# Changing a helical minibinder against a methionine-rich loop

A methionine, the first of three in one short loop, was the most distinctive residue of the site. The target was a NirD/YgiW/YdeI family stress tolerance protein from a Myxococcales bacterium. Every structure and effect on binding here was computed, not measured.

Target: MLKITGTVRKTDLEGGSYTFVTDQGVTYQLDGGGSDLLKDGVRAEIAGAIAEGKMGIAMMGDIFEVKSYKII

Starting binder: SKEELEAEKKRLRKIANRNYVNFMKPLAASFETAYKEAEKIPSKKKREAEKARVKAEHRAIGYAEHGKWQAQLAAIANMQ

This is the structural model for those sequences.
Amino acid sequence: MLKITGTVRKTDLEGGSYTFVTDQGVTYQLDGGGSDLLKDGVRAEIAGAIAEGKMGIAMMGDIFEVKSYKII
Amino acid sequence: SKEELEAEKKRLRKIANRNYVNFMKPLAASFETAYKEAEKIPSKKKREAEKARVKAEHRAIGYAEHGKWQAQLAAIANMQ
């Protein structure tokens, strides 16, 4: 279980994919999370794991599977 | 006109984005399937090697298409 803090970004891709840029500058593709998290510019602490068997279409880093989160 | 040019750029970007997504979704599904098949390999050494091979192969294809997509967007941006 990883816990990281950062900012949600919406990609330009059709279908509304989202990334998460950590405060250290690492980018993940998001899998999961509610509509209150999945908005461009939202700051949050997210908890979950790296999804080893999935590939994101944005090609913007590993996929973070969100188990829980806190908007900040 | 400038308005007609910008409308054409918007139309072309929409097409480029759609083509990219249509390529990438089956590729991502193919990766998931191949990765699940690799998980069934009994030998840990062979299983981890196959997972890495599948990941590298699919990532190479994905990054190539991503690059093609970015080049298309750049060409559209430079239209006169």

The 80-residue binder's first helix lay against target L13 and the loop from E52 to M59. Its second reached target L13, M59 and D62. Each trial changed binder residues in the reference, the best design so far, and changes carried forward only where stated.

## Trial 1: R to F at position 18, M to L at 24, G to M at 62

These changes made predicted binding weaker. L24 kept target I57 but lost M59, and although M62 reached target M55 and M60, binder Y20 lost its hydrogen bond to the target backbone.

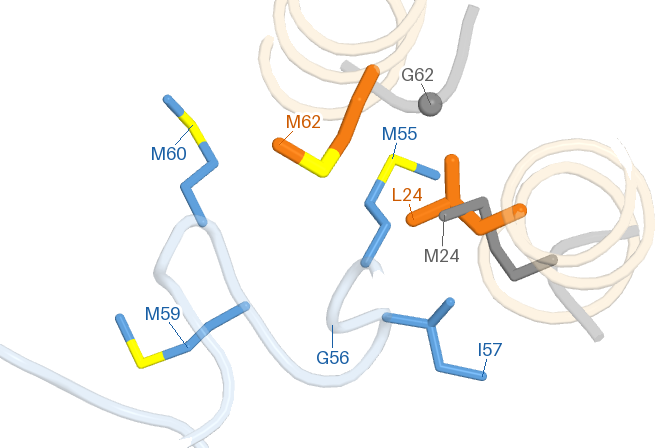
M to L at 24 and G to M at 62, old side chains gray and new orange, with target M55, I57, M59 and M60 blue. Here and below, any dashes link polar atoms that lie close in one sampled model; only those that persist from model to model count as bonds in the text.

## Trial 2: F to Y at position 31, H to K at 66, Q to K at 70

With these installed, the binder was predicted to be superior and became the reference. Y31 kept the ring's packing against target G53, K54 and M55 and added a hydrogen bond to E52's backbone. K66 bonded to the backbone of target A58 and M59, while K70 made no lasting contact. Hydroxyl and amine donors plausibly suited the loop's exposed carbonyls.

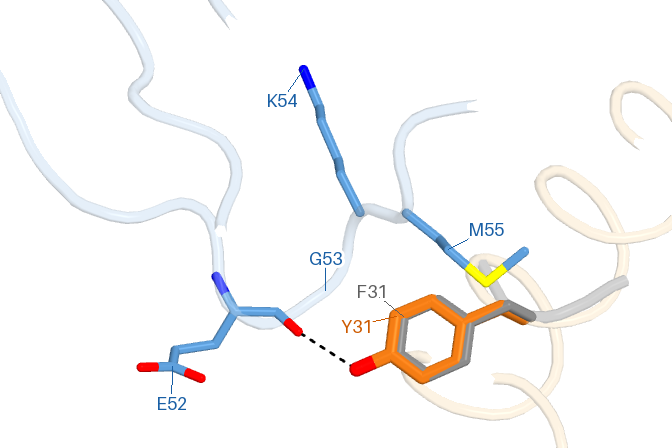
F to Y at 31, with target E52 through M55.

## Trial 3: A to K at position 7, Y to M at 31, K to Q at 70

This set appeared detrimental to modelled binding. Lacking a ring and hydroxyl, M31 lost target K54 and the E52 backbone bond. That was the likeliest cause, since positions 7 and 70 did not engage the target.

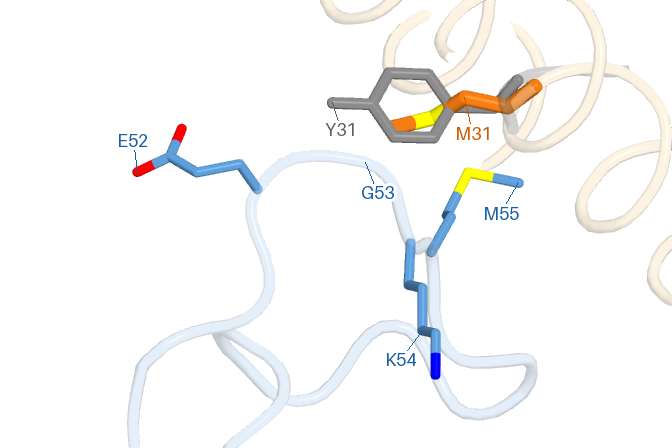
Y to M at 31, with target E52 through M55.

## Trial 4: R to L at position 18, Y to A at 31, Y to V at 35

These changes strongly disfavored predicted binding. The binder could not be placed reliably, perhaps because both rings covering target E52 through M55 were gone.

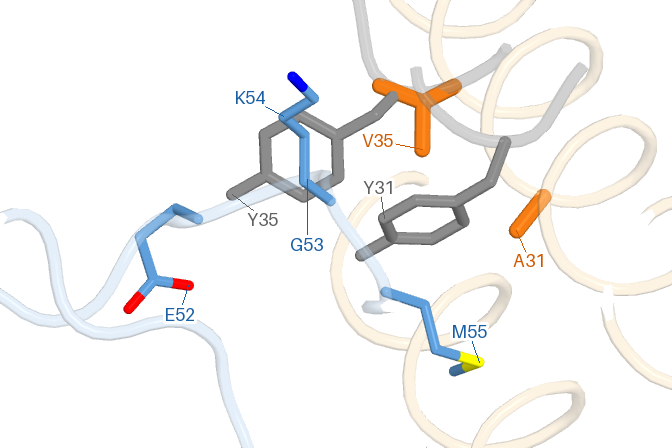
Y to A at 31 and Y to V at 35, with target E52 through M55.

## Trial 5: N to A at position 17, V to A at 21, K to N at 25, Y to I at 35

The combination made computed binding much weaker. A21 no longer reached target I57, and I35 kept target G53 but lost E52, suggesting that shorter side chains left the loop poorly covered.

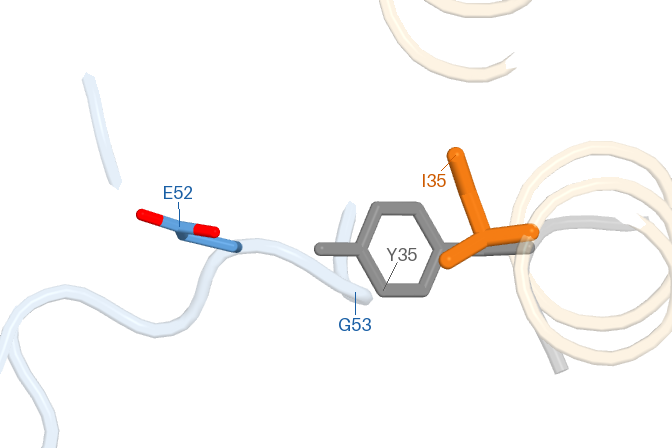
Y to I at 35, with target E52 and G53.

## Trial 6: N to A at position 17, R to D at 18, R to G at 59, G to L at 62

This binder was predicted to be far inferior, and no dependable complex emerged. G59 could not keep arginine's salt bridge to target D62, and glycine may also have loosened the helix.

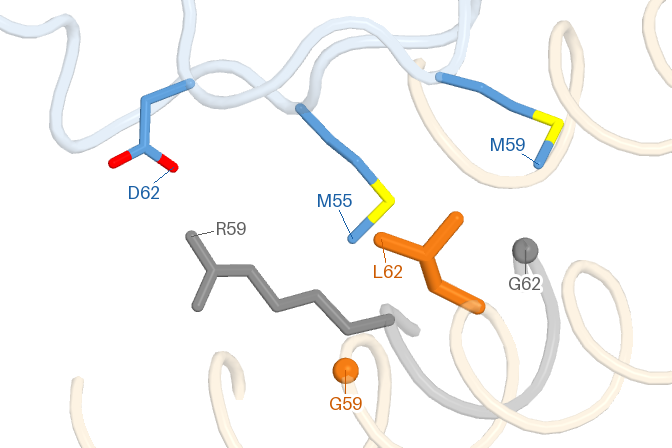
G to L at 62 and R to G at 59, with target M55, M59 and D62.

## Trial 7: R to K at position 18, K to Q at 55, Y to E at 63

These changes appeared detrimental to predicted binding. Neutral Q55 lost lysine's salt bridge to target E52, and charged E63 only grazed target M59, where tyrosine had packed. Binder Y31 and K66 each lost a bond to the target backbone.

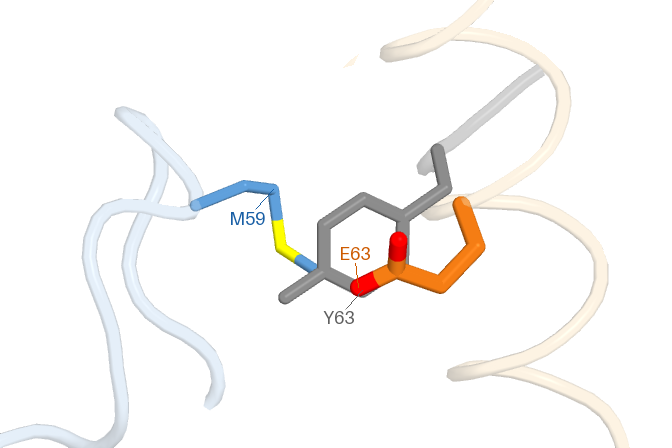
Y to E at 63, with target M59.

## Trial 8: N to S at position 17, R to F at 18, M to H at 24, K to Y at 55

This set strongly disfavored modelled binding. H24 hydrogen-bonded to target I57's backbone and Y55 to target D62. Those gains apparently could not offset losses that included the salt bridge to target E52 and backbone bonds to target E52 and M59.

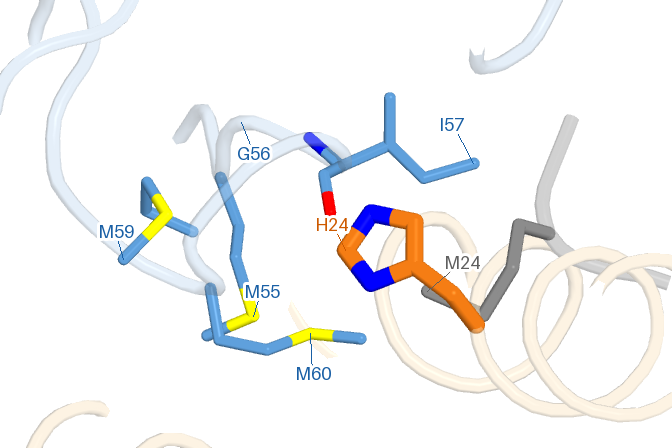
M to H at 24, with target M55, I57, M59 and M60.

## Trial 9: Y to A at position 20, M to H at 24, Y to P at 31, K to P at 55

These changes made predicted binding much weaker, leaving the binder's placement uncertain. Side chains bonding to target I57 and E52 were removed, and proline probably disturbed both helices.

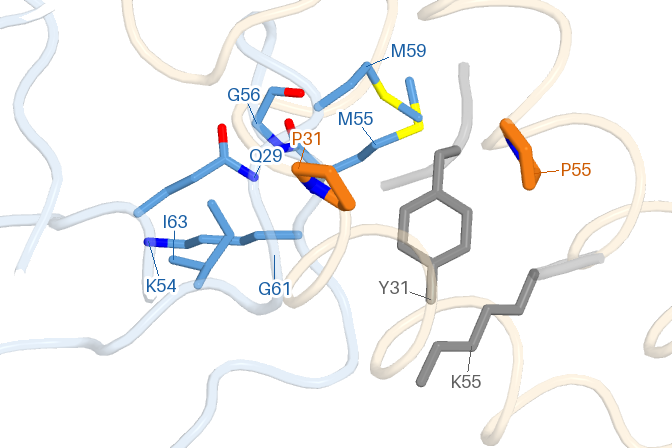
Y to P at 31 and K to P at 55, overlaid on the reference pose, with target K54, M55 and M59.

## Trial 10: V to M at position 21, Y to E at 35, H to N at 58

With these installed, the binder was computed to be far inferior. The longer M21 touched more of the target, but the binder shifted and its L27 and A28 left target M55. E35 lost the ring's packing and may have been repelled by target E52.

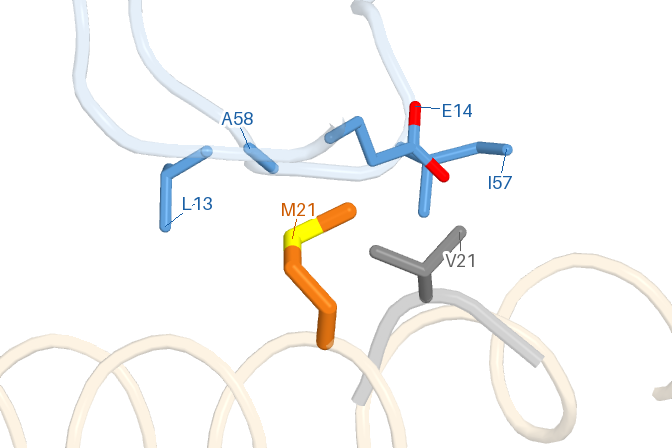
V to M at 21, with target L13, E14, I57 and A58.

## Trial 11: Y to I at position 31, R to K at 59, Y to M at 63, K to R at 66

The combination appeared highly detrimental to predicted binding. I31 lost target E52 and G53, K59 missed the bridge to target D62, and R66 lost the backbone bond to target M59. Keeping a charge did not guarantee keeping its contacts.

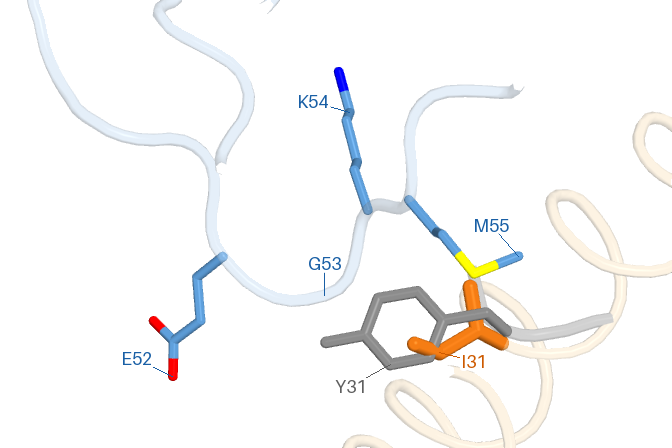
Y to I at 31, with target E52 through M55.

## Trial 12: Y to M at position 20, L to R at 27, A to S at 28, G to L at 62

These changes strongly disfavored computed binding and gave no trustworthy arrangement. Polar R27 and S28 were probably poor replacements for the nonpolar residues beside target M55.

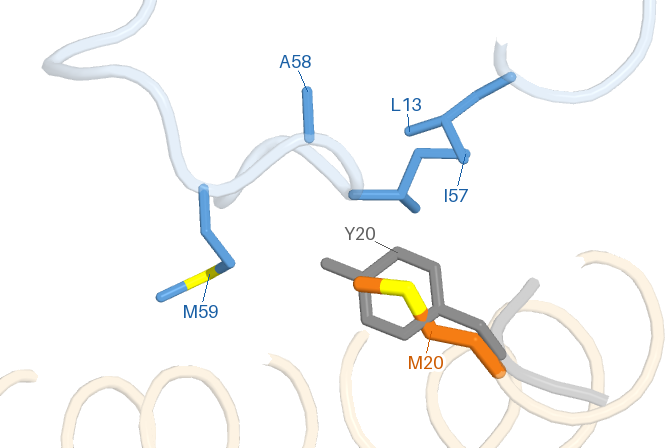
Y to M at 20, overlaid on the reference pose, with target L13 and I57.

## Trial 13: Y to M at position 20, V to P at 21, A to E at 28

This set made predicted binding weaker. M20 lost the backbone bond to target I57, and P21 lost packing on that residue. New backbone bonds, from E28 to target G56 and N17 to target D12 and E14, apparently did not compensate.

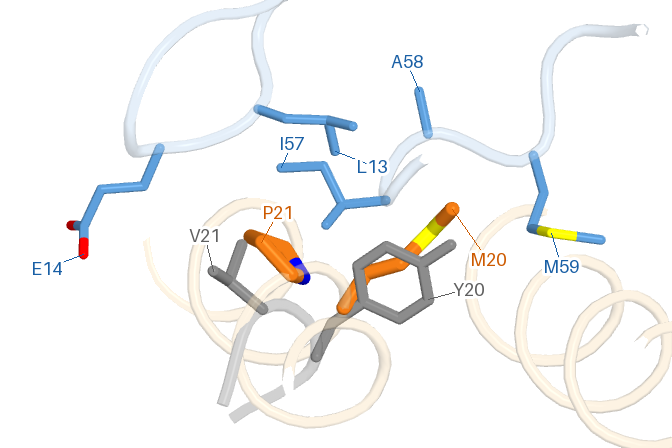
Y to M at 20 and V to P at 21, with target L13, I57 and A58.

## Trial 14: Y to W at position 31, E to S at 32, G to W at 62, Y to E at 63

The resulting binder was predicted to be far inferior. Its contacts could not be established, though two bulky tryptophans may have crowded the target loop.

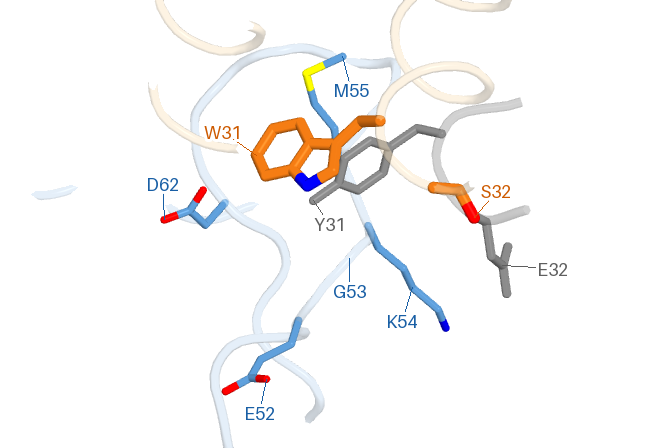
Y to W at 31 and E to S at 32, with target E52 through M55.

## Trial 15: V to R at position 21, M to G at 24, A to W at 28, Y to A at 35

These changes appeared highly detrimental to modelled binding. All four replaced residues that had packed against the target loop, and without a reliable complex none could be singled out.

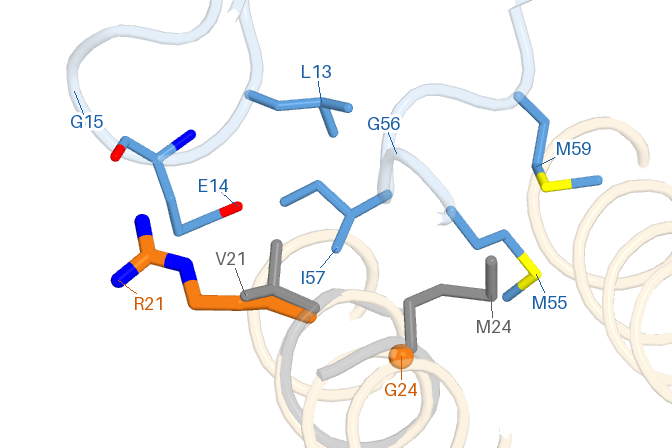
V to R at 21 and M to G at 24, overlaid on the reference pose, with target L13, I57 and M59.

## Trial 16: Y to W at position 31, E to D at 32, R to G at 59

The combination strongly disfavored predicted binding. The binder found no convincing position, possibly for want of the hydroxyl that held target E52 and the charge paired with target D62.

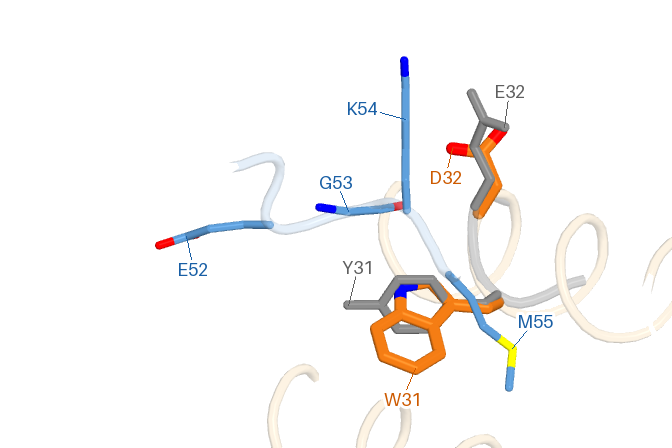
Y to W at 31 and E to D at 32, with target E52 through M55.

## Trial 17: N to R at position 17, Y to M at 20, K to Y at 66, W to S at 69

These changes made computed binding weaker. M20 and Y66 gave up the backbone bonds to target I57, A58 and M59. Small S69 lost target L13, although R17 now packed there.

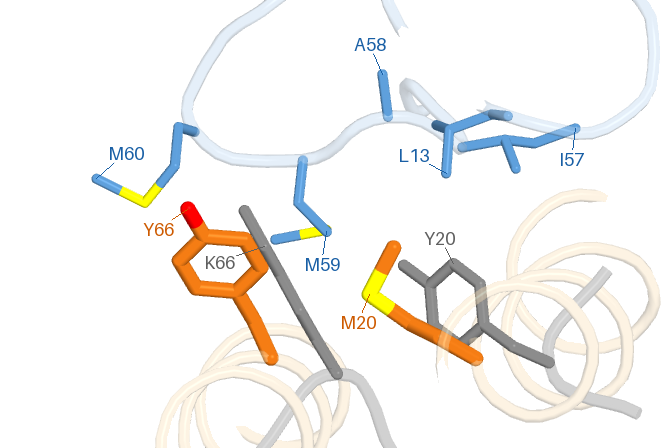
K to Y at 66 and Y to M at 20, with target L13 and I57 through M60.

## Trial 18: Y to A at position 20, E to T at 32, H to L at 58

With these installed, the binder was predicted to be inferior. A20 only brushed target L13 and lost the I57 bond, while binder M24 and Y63 left target M59. T32's new bond to target G53's backbone seemed insufficient compensation.

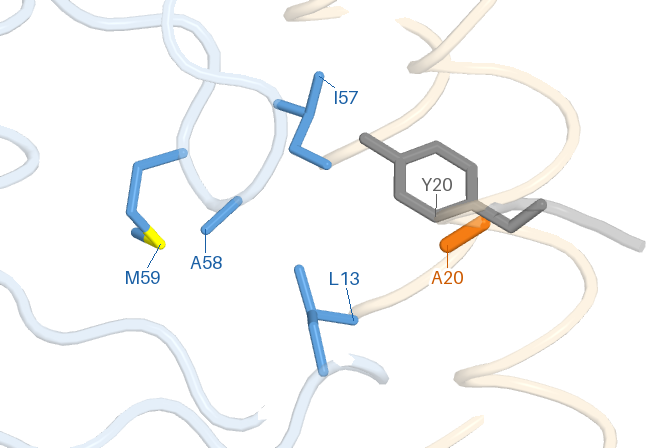
Y to A at 20, with target L13 and I57.

## Trial 19: Y to W at position 35, K to V at 45, K to R at 55, W to Y at 69

This set appeared highly beneficial to predicted binding and gave the new reference. W35 kept the packing on target E52 and G53, and R55 kept the E52 salt bridge. V45 made no lasting contact. Y69 only skimmed target D12 and L13, perhaps making room for binder N17, which packed against target L13 and bonded to the D12 and E14 backbone. No single change could be credited.

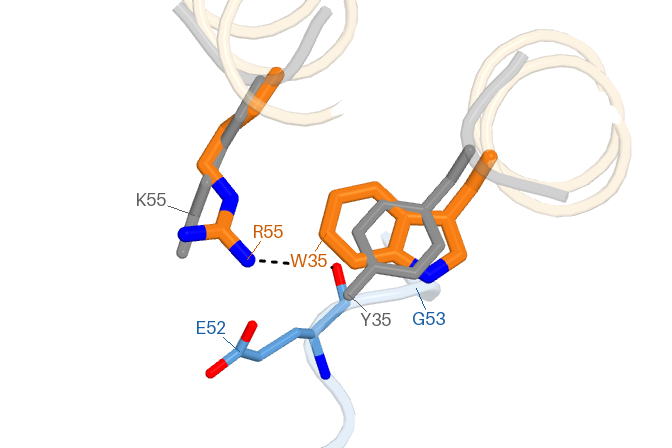
Y to W at 35 and K to R at 55, with target E52 and G53.

## The design with the changes of trials 2 and 19

The best design overall was predicted to bind far better than the start.

Final binder: SKEELEAEKKRLRKIANRNYVNFMKPLAASYETAWKEAEKIPSKVKREAEKARVRAEHRAIGYAEKGKYKAQLAAIANMQ

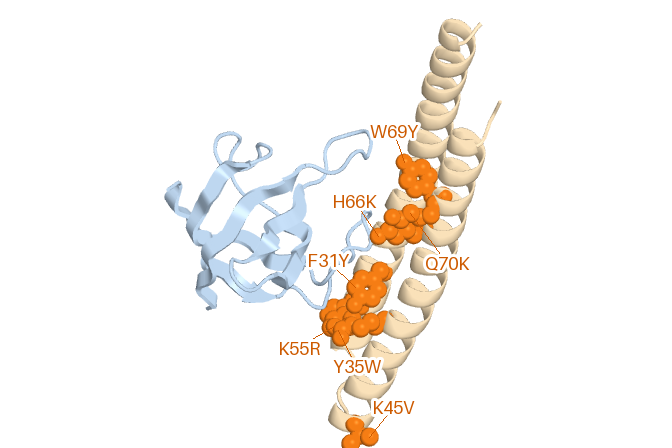
The final complex, target pale blue and binder pale orange, with side chains differing from the start as orange spheres.

## What this target wanted

The predictions favored nonpolar cover for target L13, M55, I57 and M59, supplied by binder Y20, V21, M24, L27, A28 and Y63, with a large aromatic at 35 over target E52 and G53. They also favored side chains that hydrogen-bonded to the loops' backbone: binder N17, Y20, Y31 and K66. Arginines at 18, 55 and 59 paired with target E14, E52 and D62, respectively.

Because changes came in groups, these preferences remained inferences. The predictions argued against replacing the tyrosines at 20 and 31, removing the rings at 35 and 63, breaking the salt bridges, enlarging binder G62, putting proline in the helices, or introducing charge into the nonpolar cover.